The target is Type II restriction endonuclease subunit M, from bacteria.

Target sequence: MSRRKKGDFKLGDLFNVQSSLKRFDANKVTITDSGYPYVVRTSVNNGHRGMIEENPQFLNPGNTISFGQDTATIFYQESPYFTGDKIKILVPKDVRFRRQNAQFIIAAMNKSFNSFSWGASRFNVNTLTNQSIRLPKNADGVDYEWIERFVAELEAYLKVTDLNDTSLTAEEGEDNSTPGRG

Starting binder: MLTRRIRKIVEKLREYIKENNIELDEEDEEFVIRLILELVLSGDGDEDDEEAVEEIRERFIKYFRRKYQ

Predicted complex (target, then binder):
């Protein structure tokens, strides 16, 4: 990590930041068992209120980041989706952006946005586009390959250690006996 | 790739989970991943591992109180 260079990347250089194609009013939609995700400003369920069936021409593209204005809720959306009010769409400019590296980039966004003393309501298309985030870099820009390897390793580590299993206390095990320092 | 900081924060989170009888769902585990990634993005300062780890632990506690209260 200490040998890994980091750089500041403007969000507008990594993504096209845009408004949703159409805002669907929560009072006028019907939640169904089919259709596409309906992304709103909730902080749970990946931002989904449920599924709705609407005209497909208003679907926002999958493989994007949804940003809830006012709430600063940031989620990776793998599938195409509809939105409610005040959802911004970050459409990647680089084909290397994908599910395997998205959480790292979202973490960088969260860290950058937490450094503001201002509320999330100041994040519109222009201000969001001009934000910078700090990411690992190489000669080609953002080091997506390193990011993906690191995230995969972390996920594997967490799976093996199983945070829910309180019976895993083997790590408390015996340290080496005191070396012969007399 | 995994640093001493990461292993230490995981240990502290497990202590908290055990002490409070918490059961993480998939969304909670994803949040933990993002918290650890934010620690990684804070740089590679090994100078004050305890302070950085405690800050992340406090954010985890705040998340749980908000979600489950």
């Amino acid at each position: 990590m200490s040998r890994r260079k980091k750089g500041d990347f403007k969000l507008g250089d990594l993504f096209n930041v845009q408004s949703s194609l159409k805002r669907f009013d929560a009072n006028k939609v019907t939640i169904t068992d089919s259709g596409y995700p309906y992304v709103v400003r909730t902080s749970v369920n990946n931002g989904h209120r449920g599924m709705i069936e609407e005209n497909p021409q208003f679907l926002n593209p999958g493989n994007t980041i949804s940003f809830g204005q006012d709430t600063a809720t940031i989620f990776y959306q793998e599938s195409p989706y509809f939105t409610g009010d005040k959802i911004k769409i970050l459409v990647p400019k680089d084909v290397r952006f994908r599910r395997q590296n998205a959480q790292f980039i979202i973490a960088a966004m969260n860290k950058s946005f937490n450094s503001f003393s201002w509320g999330a309501s100041r994040f519109n298309v222009n201000t969001l586009t001009n934000q910078s985030i700090r990411l690992p870099k190489n000669a080609d820009g953002v080091d997506y390959e390193w990011i993906e390897r690191f995230v995969a390793e972390l996920e594997a580590y967490l799976k093996v250690t199983d945070l829910n299993d309180t019976s895993l206390t083997a790590e408390e095990g015996e340290d080496n006996s005191t070396p012969g320092r007399g | 790739m995994l640093t001493r900081r990461i292993r230490k924060i995981v240990e502290k989170l497990r202590e908290y989970i055990k002490e409070n009888n918490i059961e993480l769902d998939e969304e909670d585990e994803e949040f933990v991943i993002r918290l650890i990634l934010e620690l990684v993005l804070s740089g590679d300062g090994d100078e004050d591992d305890e302070e950085a780890v405690e800050e992340i632990r406090e954010r985890f506690i705040k998340y749980f109180r908000r979600k489950y209260q």

All structures and binding outcomes here are computed predictions, and none comes from an experiment.

## Trial 1

Problem: Binder Arg14 hydrogen-bonds to the backbone of target Thr161, Val40 touches target Phe150, and Leu41 rests on target Phe104, Ala107, Ala108 and Lys111. What does Arg14Lys + Val40Ile + Leu41Lys do to predicted affinity?

Solution: It reduces it sharply, and the starting binder stays. No reliable binding arrangement emerges. One plausible cause is the charge that Lys41 brings to a largely nonpolar patch.

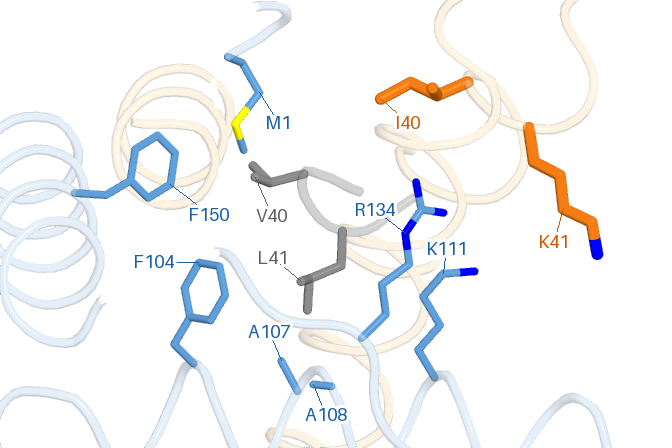
Leu41Lys and Val40Ile near target Phe104, Ala107, Lys111 and Phe150, with old side chains gray, new ones orange and target residues blue. Throughout, dashed lines are the polar contacts of just the one model drawn; the description keeps to bonds found in a majority of the models.

## Trial 2

Problem: Binder Ile36 lies against target Leu154 and Leu158, while Asp44 and Arg59 graze target Lys6 and Asn114, respectively. What happens to affinity with Ile36Phe + Asp44Phe + Arg59Tyr?

Solution: Predicted affinity falls. Phe36 reaches the same leucines, but Phe44 and Tyr59 find no lasting partner. Binder Arg34 also loses its hydrogen bond to target Gln103, so the added rings seem to disturb the fit without extending it.

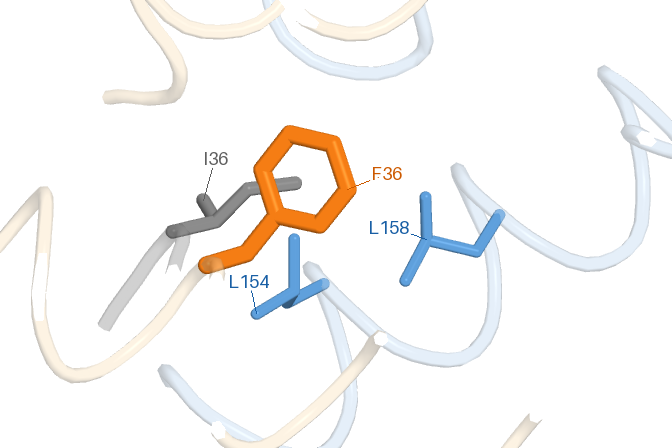
Ile36Phe beside target Leu154 and Leu158.

## Trial 3

Problem: Binder Leu2 touches target Glu153, Leu154 and Tyr157, Glu38 meets target Ala107, and Leu41 covers the patch around that alanine. Can Leu2Ile + Glu38Arg + Leu41Phe out-bind the best design so far?

Solution: No, it is predicted to fall far short. The binder sits differently, with Arg38 hydrogen-bonding to target Gln103 and the Ile74 backbone. Ile2 and Phe41 hold no stable contacts, and the new bonds probably cannot repay that lost packing.

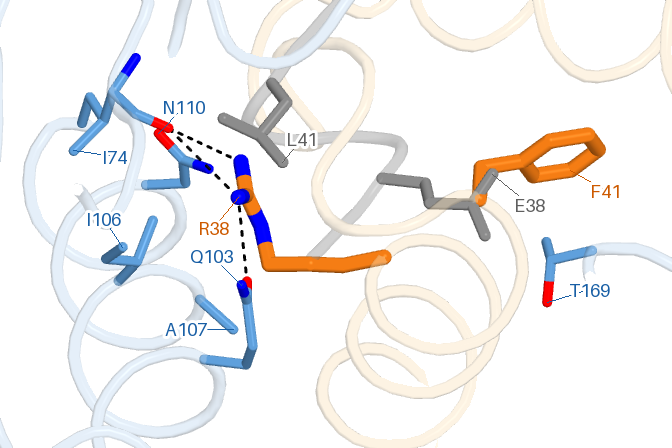
Glu38Arg and Leu41Phe with target Ile74, Gln103, Ile106 and Ala107.

## Trial 4

Problem: Binder Leu24 touches target Leu163 and Asn164, its backbone hydrogen-bonding to the latter. Ser42 and Asp44 brush target Lys6, and Ser42 also target Lys111. What does Leu24Phe + Ser42Asp + Asp44Ile do to predicted affinity?

Solution: It reduces it greatly. The binder cannot be placed with confidence, leaving no contacts to explain the loss.

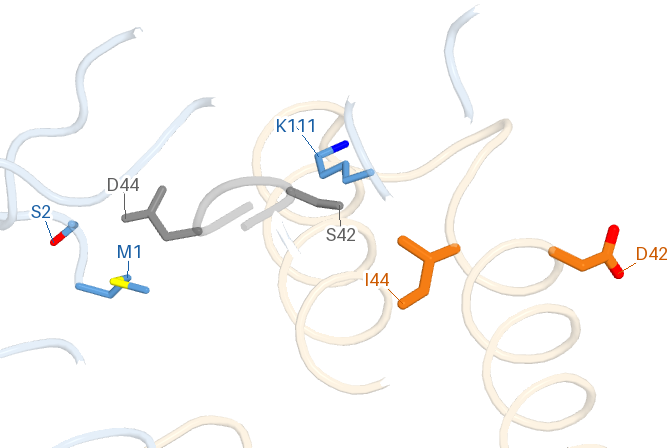
Ser42Asp and Asp44Ile with target Met1, Ser2 and Lys111.

## Trial 5

Problem: Binder Met1 touches target Trp146, Phe150 and Glu153, Ile33 meets target Leu158, and Val40 meets target Phe150. What happens to affinity when Met1Leu + Ile33Leu + Val40Phe is introduced?

Solution: Predicted affinity rises, and all three mutations carry forward. Leu1 keeps target Phe150 and Glu153, Leu33 shifts to target Gln103, Leu154 and Glu155, and Phe40 reaches target Phe104, Trp146 and Phe150. A ring plausibly suits this aromatic cluster, though no mutation is tested alone.

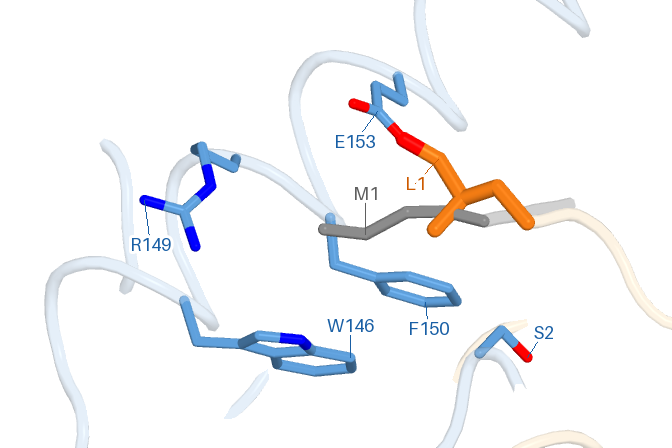
Met1Leu with target Trp146, Phe150 and Glu153.

## Trial 6

Problem: Binder Lys18 grazes target Thr166, Glu27 touches target Val44 and hydrogen-bonds to the Asn45 backbone, and Leu41 covers target Phe104, Ala107 and Ala108. Can Lys18Val + Glu27Leu + Leu41Met out-bind the best design so far?

Solution: Yes, it is predicted to, and it becomes the new base. Val18 has no regular partner, Leu27 lies against target Asn45 and Asn46, and Met41 adds target Lys111 to its patch. Binder Tyr63 now touches target Val44 and bonds to the Asn45 backbone. That bond and methionine's flexible, nonpolar chain may both help.

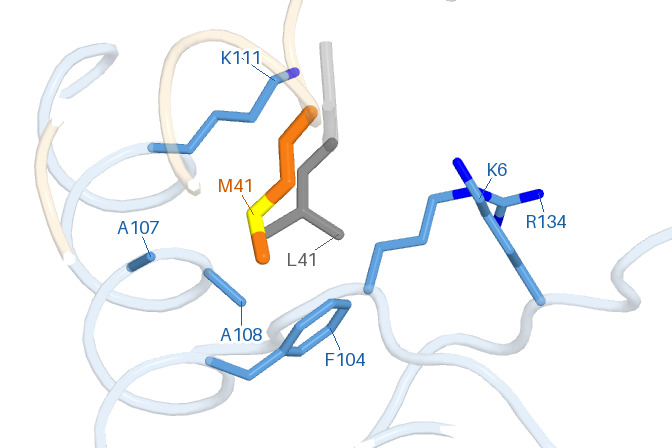
Leu41Met among target Phe104, Ala107, Ala108 and Lys111.

## Trial 7

Problem: Binder Ile36 touches target Leu154 and Leu158, Glu38 meets target Ala107 and hydrogen-bonds to Asn110, and Met41 covers the target's Phe104 patch. What does Ile36Val + Glu38Trp + Met41Glu do to predicted affinity?

Solution: It reduces it steeply, and no dependable complex is modelled. Alongside trial 1, this suggests that position 41 tolerates neither charge, although the other mutations may contribute.

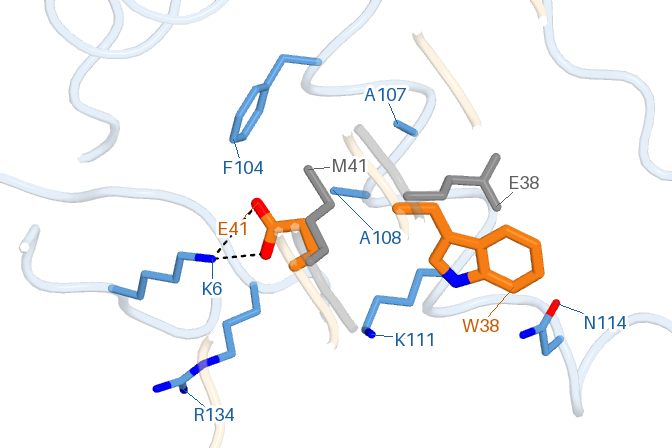
Met41Glu and Glu38Trp with target Phe104, Ala107, Lys111 and Asn114.

## Trial 8

Problem: Binder Arg7 skims target Tyr157, Leu27 touches target Asn45 and Asn46, and Asp44 now forms a salt bridge with target Lys6. What happens to affinity with Arg7Val + Leu27Met + Asp44Tyr?

Solution: Computed affinity falls. Val7 remains marginal, Met27 only brushes target Asn45, and uncharged Tyr44 gives up the salt bridge. Binder Tyr63 and Arg66 also lose hydrogen bonds to target Asn45 and Ser43. These polar losses probably outweigh some added packing by binder Leu2 and Ile6.

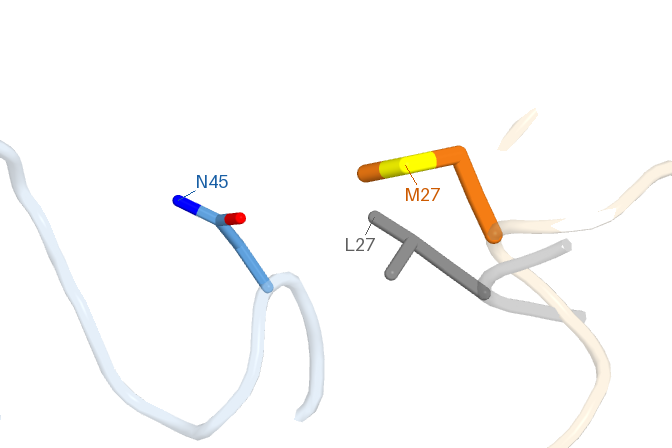
Leu27Met beside target Asn45.

## Trial 9

Problem: Binder Ile6 grazes target Leu154 and Tyr157, Leu27 meets target Asn45 and Asn46, and Leu37 nestles among target Gln103, Phe104, Phe150 and Leu154. Can Ile6Gly + Leu27Ile + Leu37Ile out-bind the best design so far?

Solution: No, its predicted binding falls short. Gly6 only skims target Tyr157, Ile27 keeps both asparagines, and Ile37 trades target Phe150 for Ala107. Binder Tyr63 again loses its hydrogen bond, and flexible glycine may loosen the first helix.

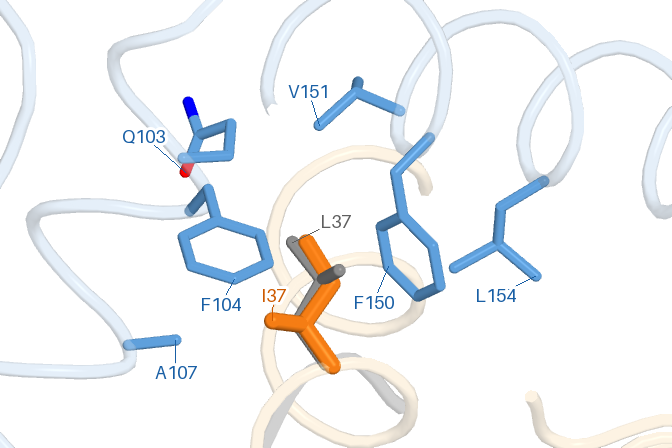
Leu37Ile among target Gln103, Phe104, Ala107, Phe150 and Leu154.

## Trial 10

Problem: Binder Leu2 touches target Tyr157, Leu24 holds target Leu163 and Asn164, and Asp28 brushes target Asn45. What does Leu2Arg + Leu24Ile + Asp28Ser do to modelled affinity?

Solution: It reduces it. Arg2 and Ser28 make no lasting contact, and binder Leu27 leaves its asparagines. Ile24 keeps its packing but loses the backbone hydrogen bond to target Asn164, perhaps because branching near the backbone reshapes the loop.

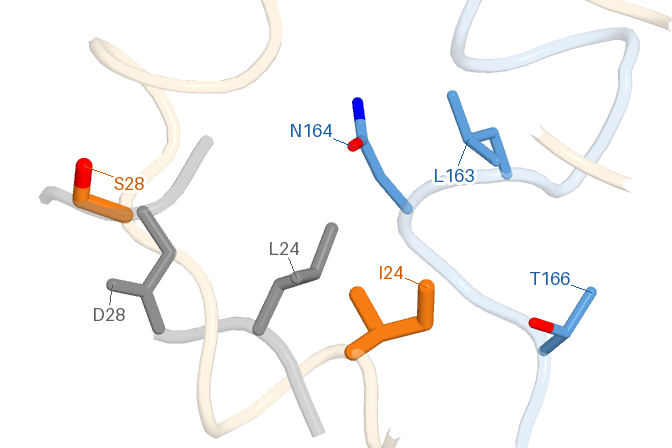
Leu24Ile and Asp28Ser with target Leu163, Asn164 and Thr166.

## Trial 11

Problem: Binder Leu1 touches target Glu153, Arg66 hydrogen-bonds to target Ser43, and both Arg66 and Lys67 lean on target Val44. What happens to affinity with Leu1His + Arg66Met + Lys67Arg?

Solution: Predicted affinity falls. His1 touches target Met1 and Glu153, and Arg67 keeps target Val44, but Met66 scarcely reaches the target and binder Tyr63 loses its hydrogen bond. Methionine's side chain cannot donate a bond to target Ser43, which may loosen the hold on this loop.

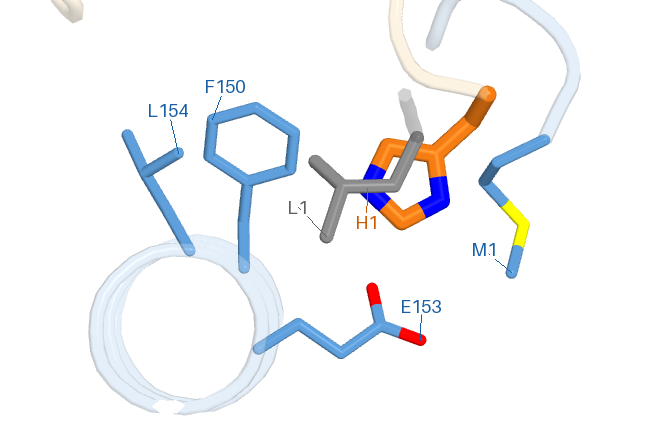
Leu1His with target Met1, Phe150, Glu153 and Leu154.

## Trial 12

Problem: Binder Leu27 touches target Asn45 and Asn46, Glu30 grazes target Asn46 and Gln103, and Glu55 has no stable target partner. Can Leu27Ala + Glu30Asp + Glu55Asp out-bind the best design so far?

Solution: Yes, in the prediction it can, and these mutations carry forward. Ala27 retains both asparagines, Asp30 settles against target Gln103, and Asp55 stays unengaged. Shorter side chains may fit this polar surface more easily, but the contacts change too little to settle the cause.

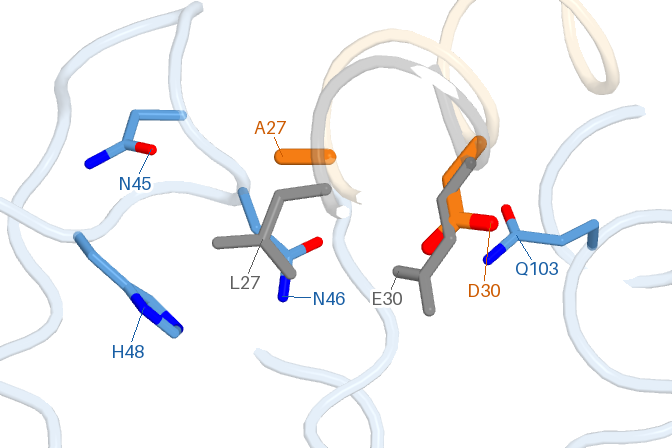
Leu27Ala and Glu30Asp with target Asn45, Asn46 and Gln103.

## Trial 13

Problem: Binder Glu11 lacks a regular target contact, Glu29 brushes target Asn164, and Arg34 lies along target Phe75, Gln103 and Ile106, hydrogen-bonding to the glutamine. What does Glu11Leu + Glu29Lys + Arg34Asn do to predicted affinity?

Solution: It leaves it about the same, so the mutations are not kept. Leu11 stays unengaged, Lys29 touches target Asn164, and Asn34 hydrogen-bonds to target Gln103 and Asn110. These gains seem to offset the loss of arginine's packing and binder Leu24's backbone bond.

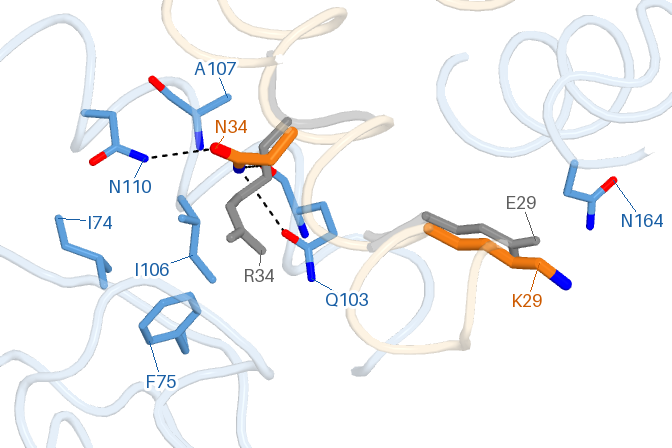
Arg34Asn and Glu29Lys with target Phe75, Gln103, Asn110 and Asn164.

## Trial 14

Problem: Binder Leu1 touches target Met1, Phe150 and Glu153, Asp30 meets target Gln103, and Leu37 contacts target Gln103, Phe104, Phe150 and Leu154. What happens to affinity with Leu1Phe + Asp30Glu + Leu37Ile?

Solution: Predicted affinity holds roughly steady, and the best design so far stays. Phe1 swaps target Met1 for Leu154, and Glu30 hydrogen-bonds to target Asn46 and Gln103. Ile37 gains target Ala107 but loses Phe150 and Leu154, possibly cancelling any benefit.

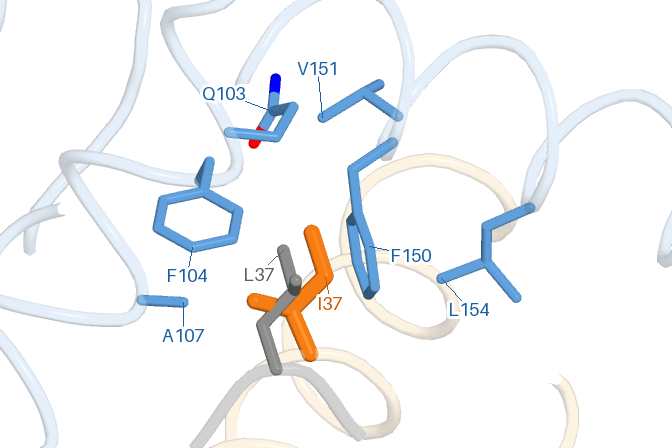
Leu37Ile with target Phe104, Ala107, Phe150 and Leu154.

## Trial 15

Problem: Binder Leu2 touches target Tyr157, Glu29 skims target Asn164, and Arg34 engages target Phe75, Gln103 and Ile106. Can Leu2Thr + Glu29Asp + Arg34Glu out-bind the best design so far?

Solution: No, it is predicted to fall short. Thr2 keeps the tyrosine, Asp29 has no lasting partner, and Glu34 moves to target Ala107 and Asn110. Unlike Asn34, it gives up the bond to target Gln103, which may matter, as may binder Ala27's loss of both asparagines.

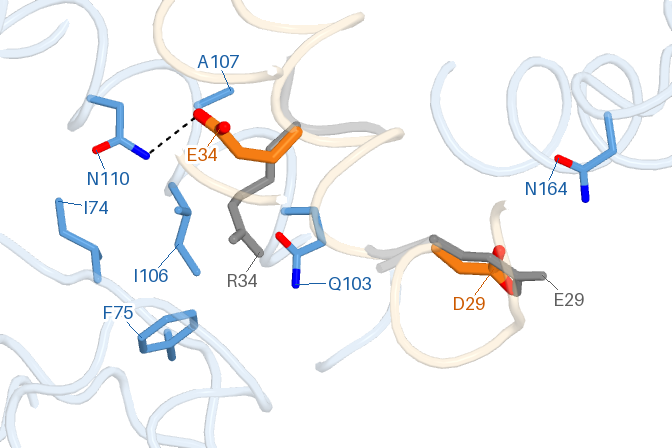
Arg34Glu and Glu29Asp with target Gln103, Ala107, Asn110 and Asn164.

## Trial 16

Problem: Binder Ile17 touches target Leu163, Glu23 grazes target Asn164, and Arg66 hydrogen-bonds to target Ser43 while touching Val44. What does Ile17Phe + Glu23Asp + Arg66Lys do to computed affinity?

Solution: It leaves it essentially alone, and nothing carries forward. Asp23 loses a marginal contact, while Phe17 and Lys66 reproduce the old ones, probably because each preserves the relevant chemistry.

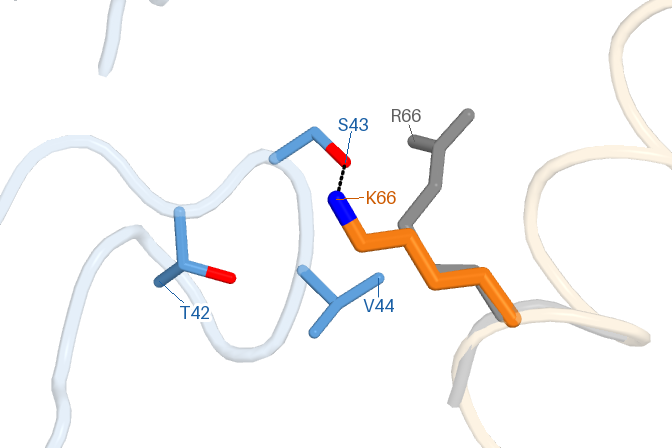
Arg66Lys beside target Thr42, Ser43 and Val44.

## Trial 17

Problem: Binder Glu23 and Asp25 brush target Asn164 and Asn45, respectively, and Ile36 spans target Leu154 and Leu158. What happens to affinity with Glu23Ile + Asp25Leu + Ile36Val?

Solution: Predicted affinity falls. Ile23 and Leu25 gain no packing, and Val36 keeps only target Leu154. One carbon smaller, valine is probably too short to span both leucines.

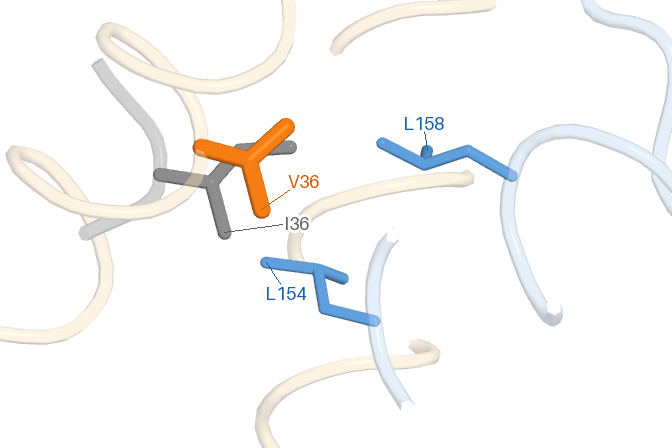
Ile36Val beside target Leu154 and Leu158.

## The resulting design

The overall best design comes from trial 12 and is predicted to bind far better than the start, through a confidently modelled interface. It carries Met1Leu + Lys18Val + Glu27Ala + Glu30Asp + Ile33Leu + Val40Phe + Leu41Met + Glu55Asp.

Final binder: LLTRRIRKIVEKLREYIVENNIELDEADEDFVLRLILELFMSGDGDEDDEEAVEDIRERFIKYFRRKYQ

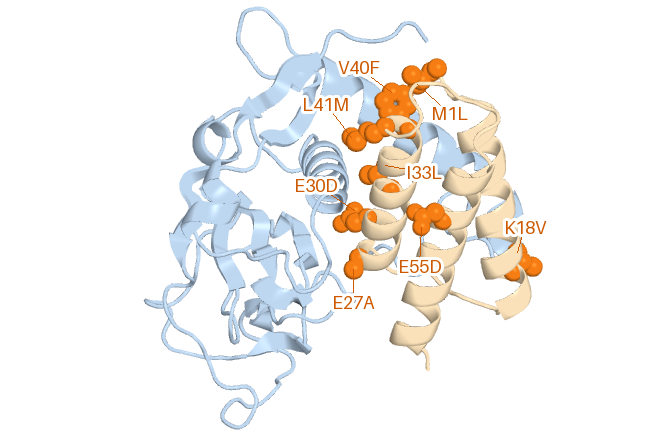
The whole final complex, with the target pale blue, the binder pale orange and side chains that differ from the start as orange spheres.

## What this target wants

The predictions favor a nonpolar face on the binder's second helix: Leu33, Ile36, Leu37, aromatic Phe40 and flexible Met41. Together these cover target Phe104, Ala107, Phe150, Leu154 and Leu158. Binder Leu2, Val10, Ile17 and Leu24 extend the packing toward target Tyr157 and Leu163.

Around that face, they favor small Ala27, short Asp30, a side chain at binder position 34 that hydrogen-bonds to target Gln103, and acidic Asp44, which pairs with target Arg3 in the final complex. Binder Tyr63 and arginine or lysine at position 66 hold the target loop from Ser43 to Asn45.

Because mutations come in groups, each preference is an inference. With that caution, the predictions favor avoiding a charge or ring at binder position 41, a larger or smaller residue at 36, glycine at 6, bulky uncharged residues at 44, and replacements for Leu2 or Leu24.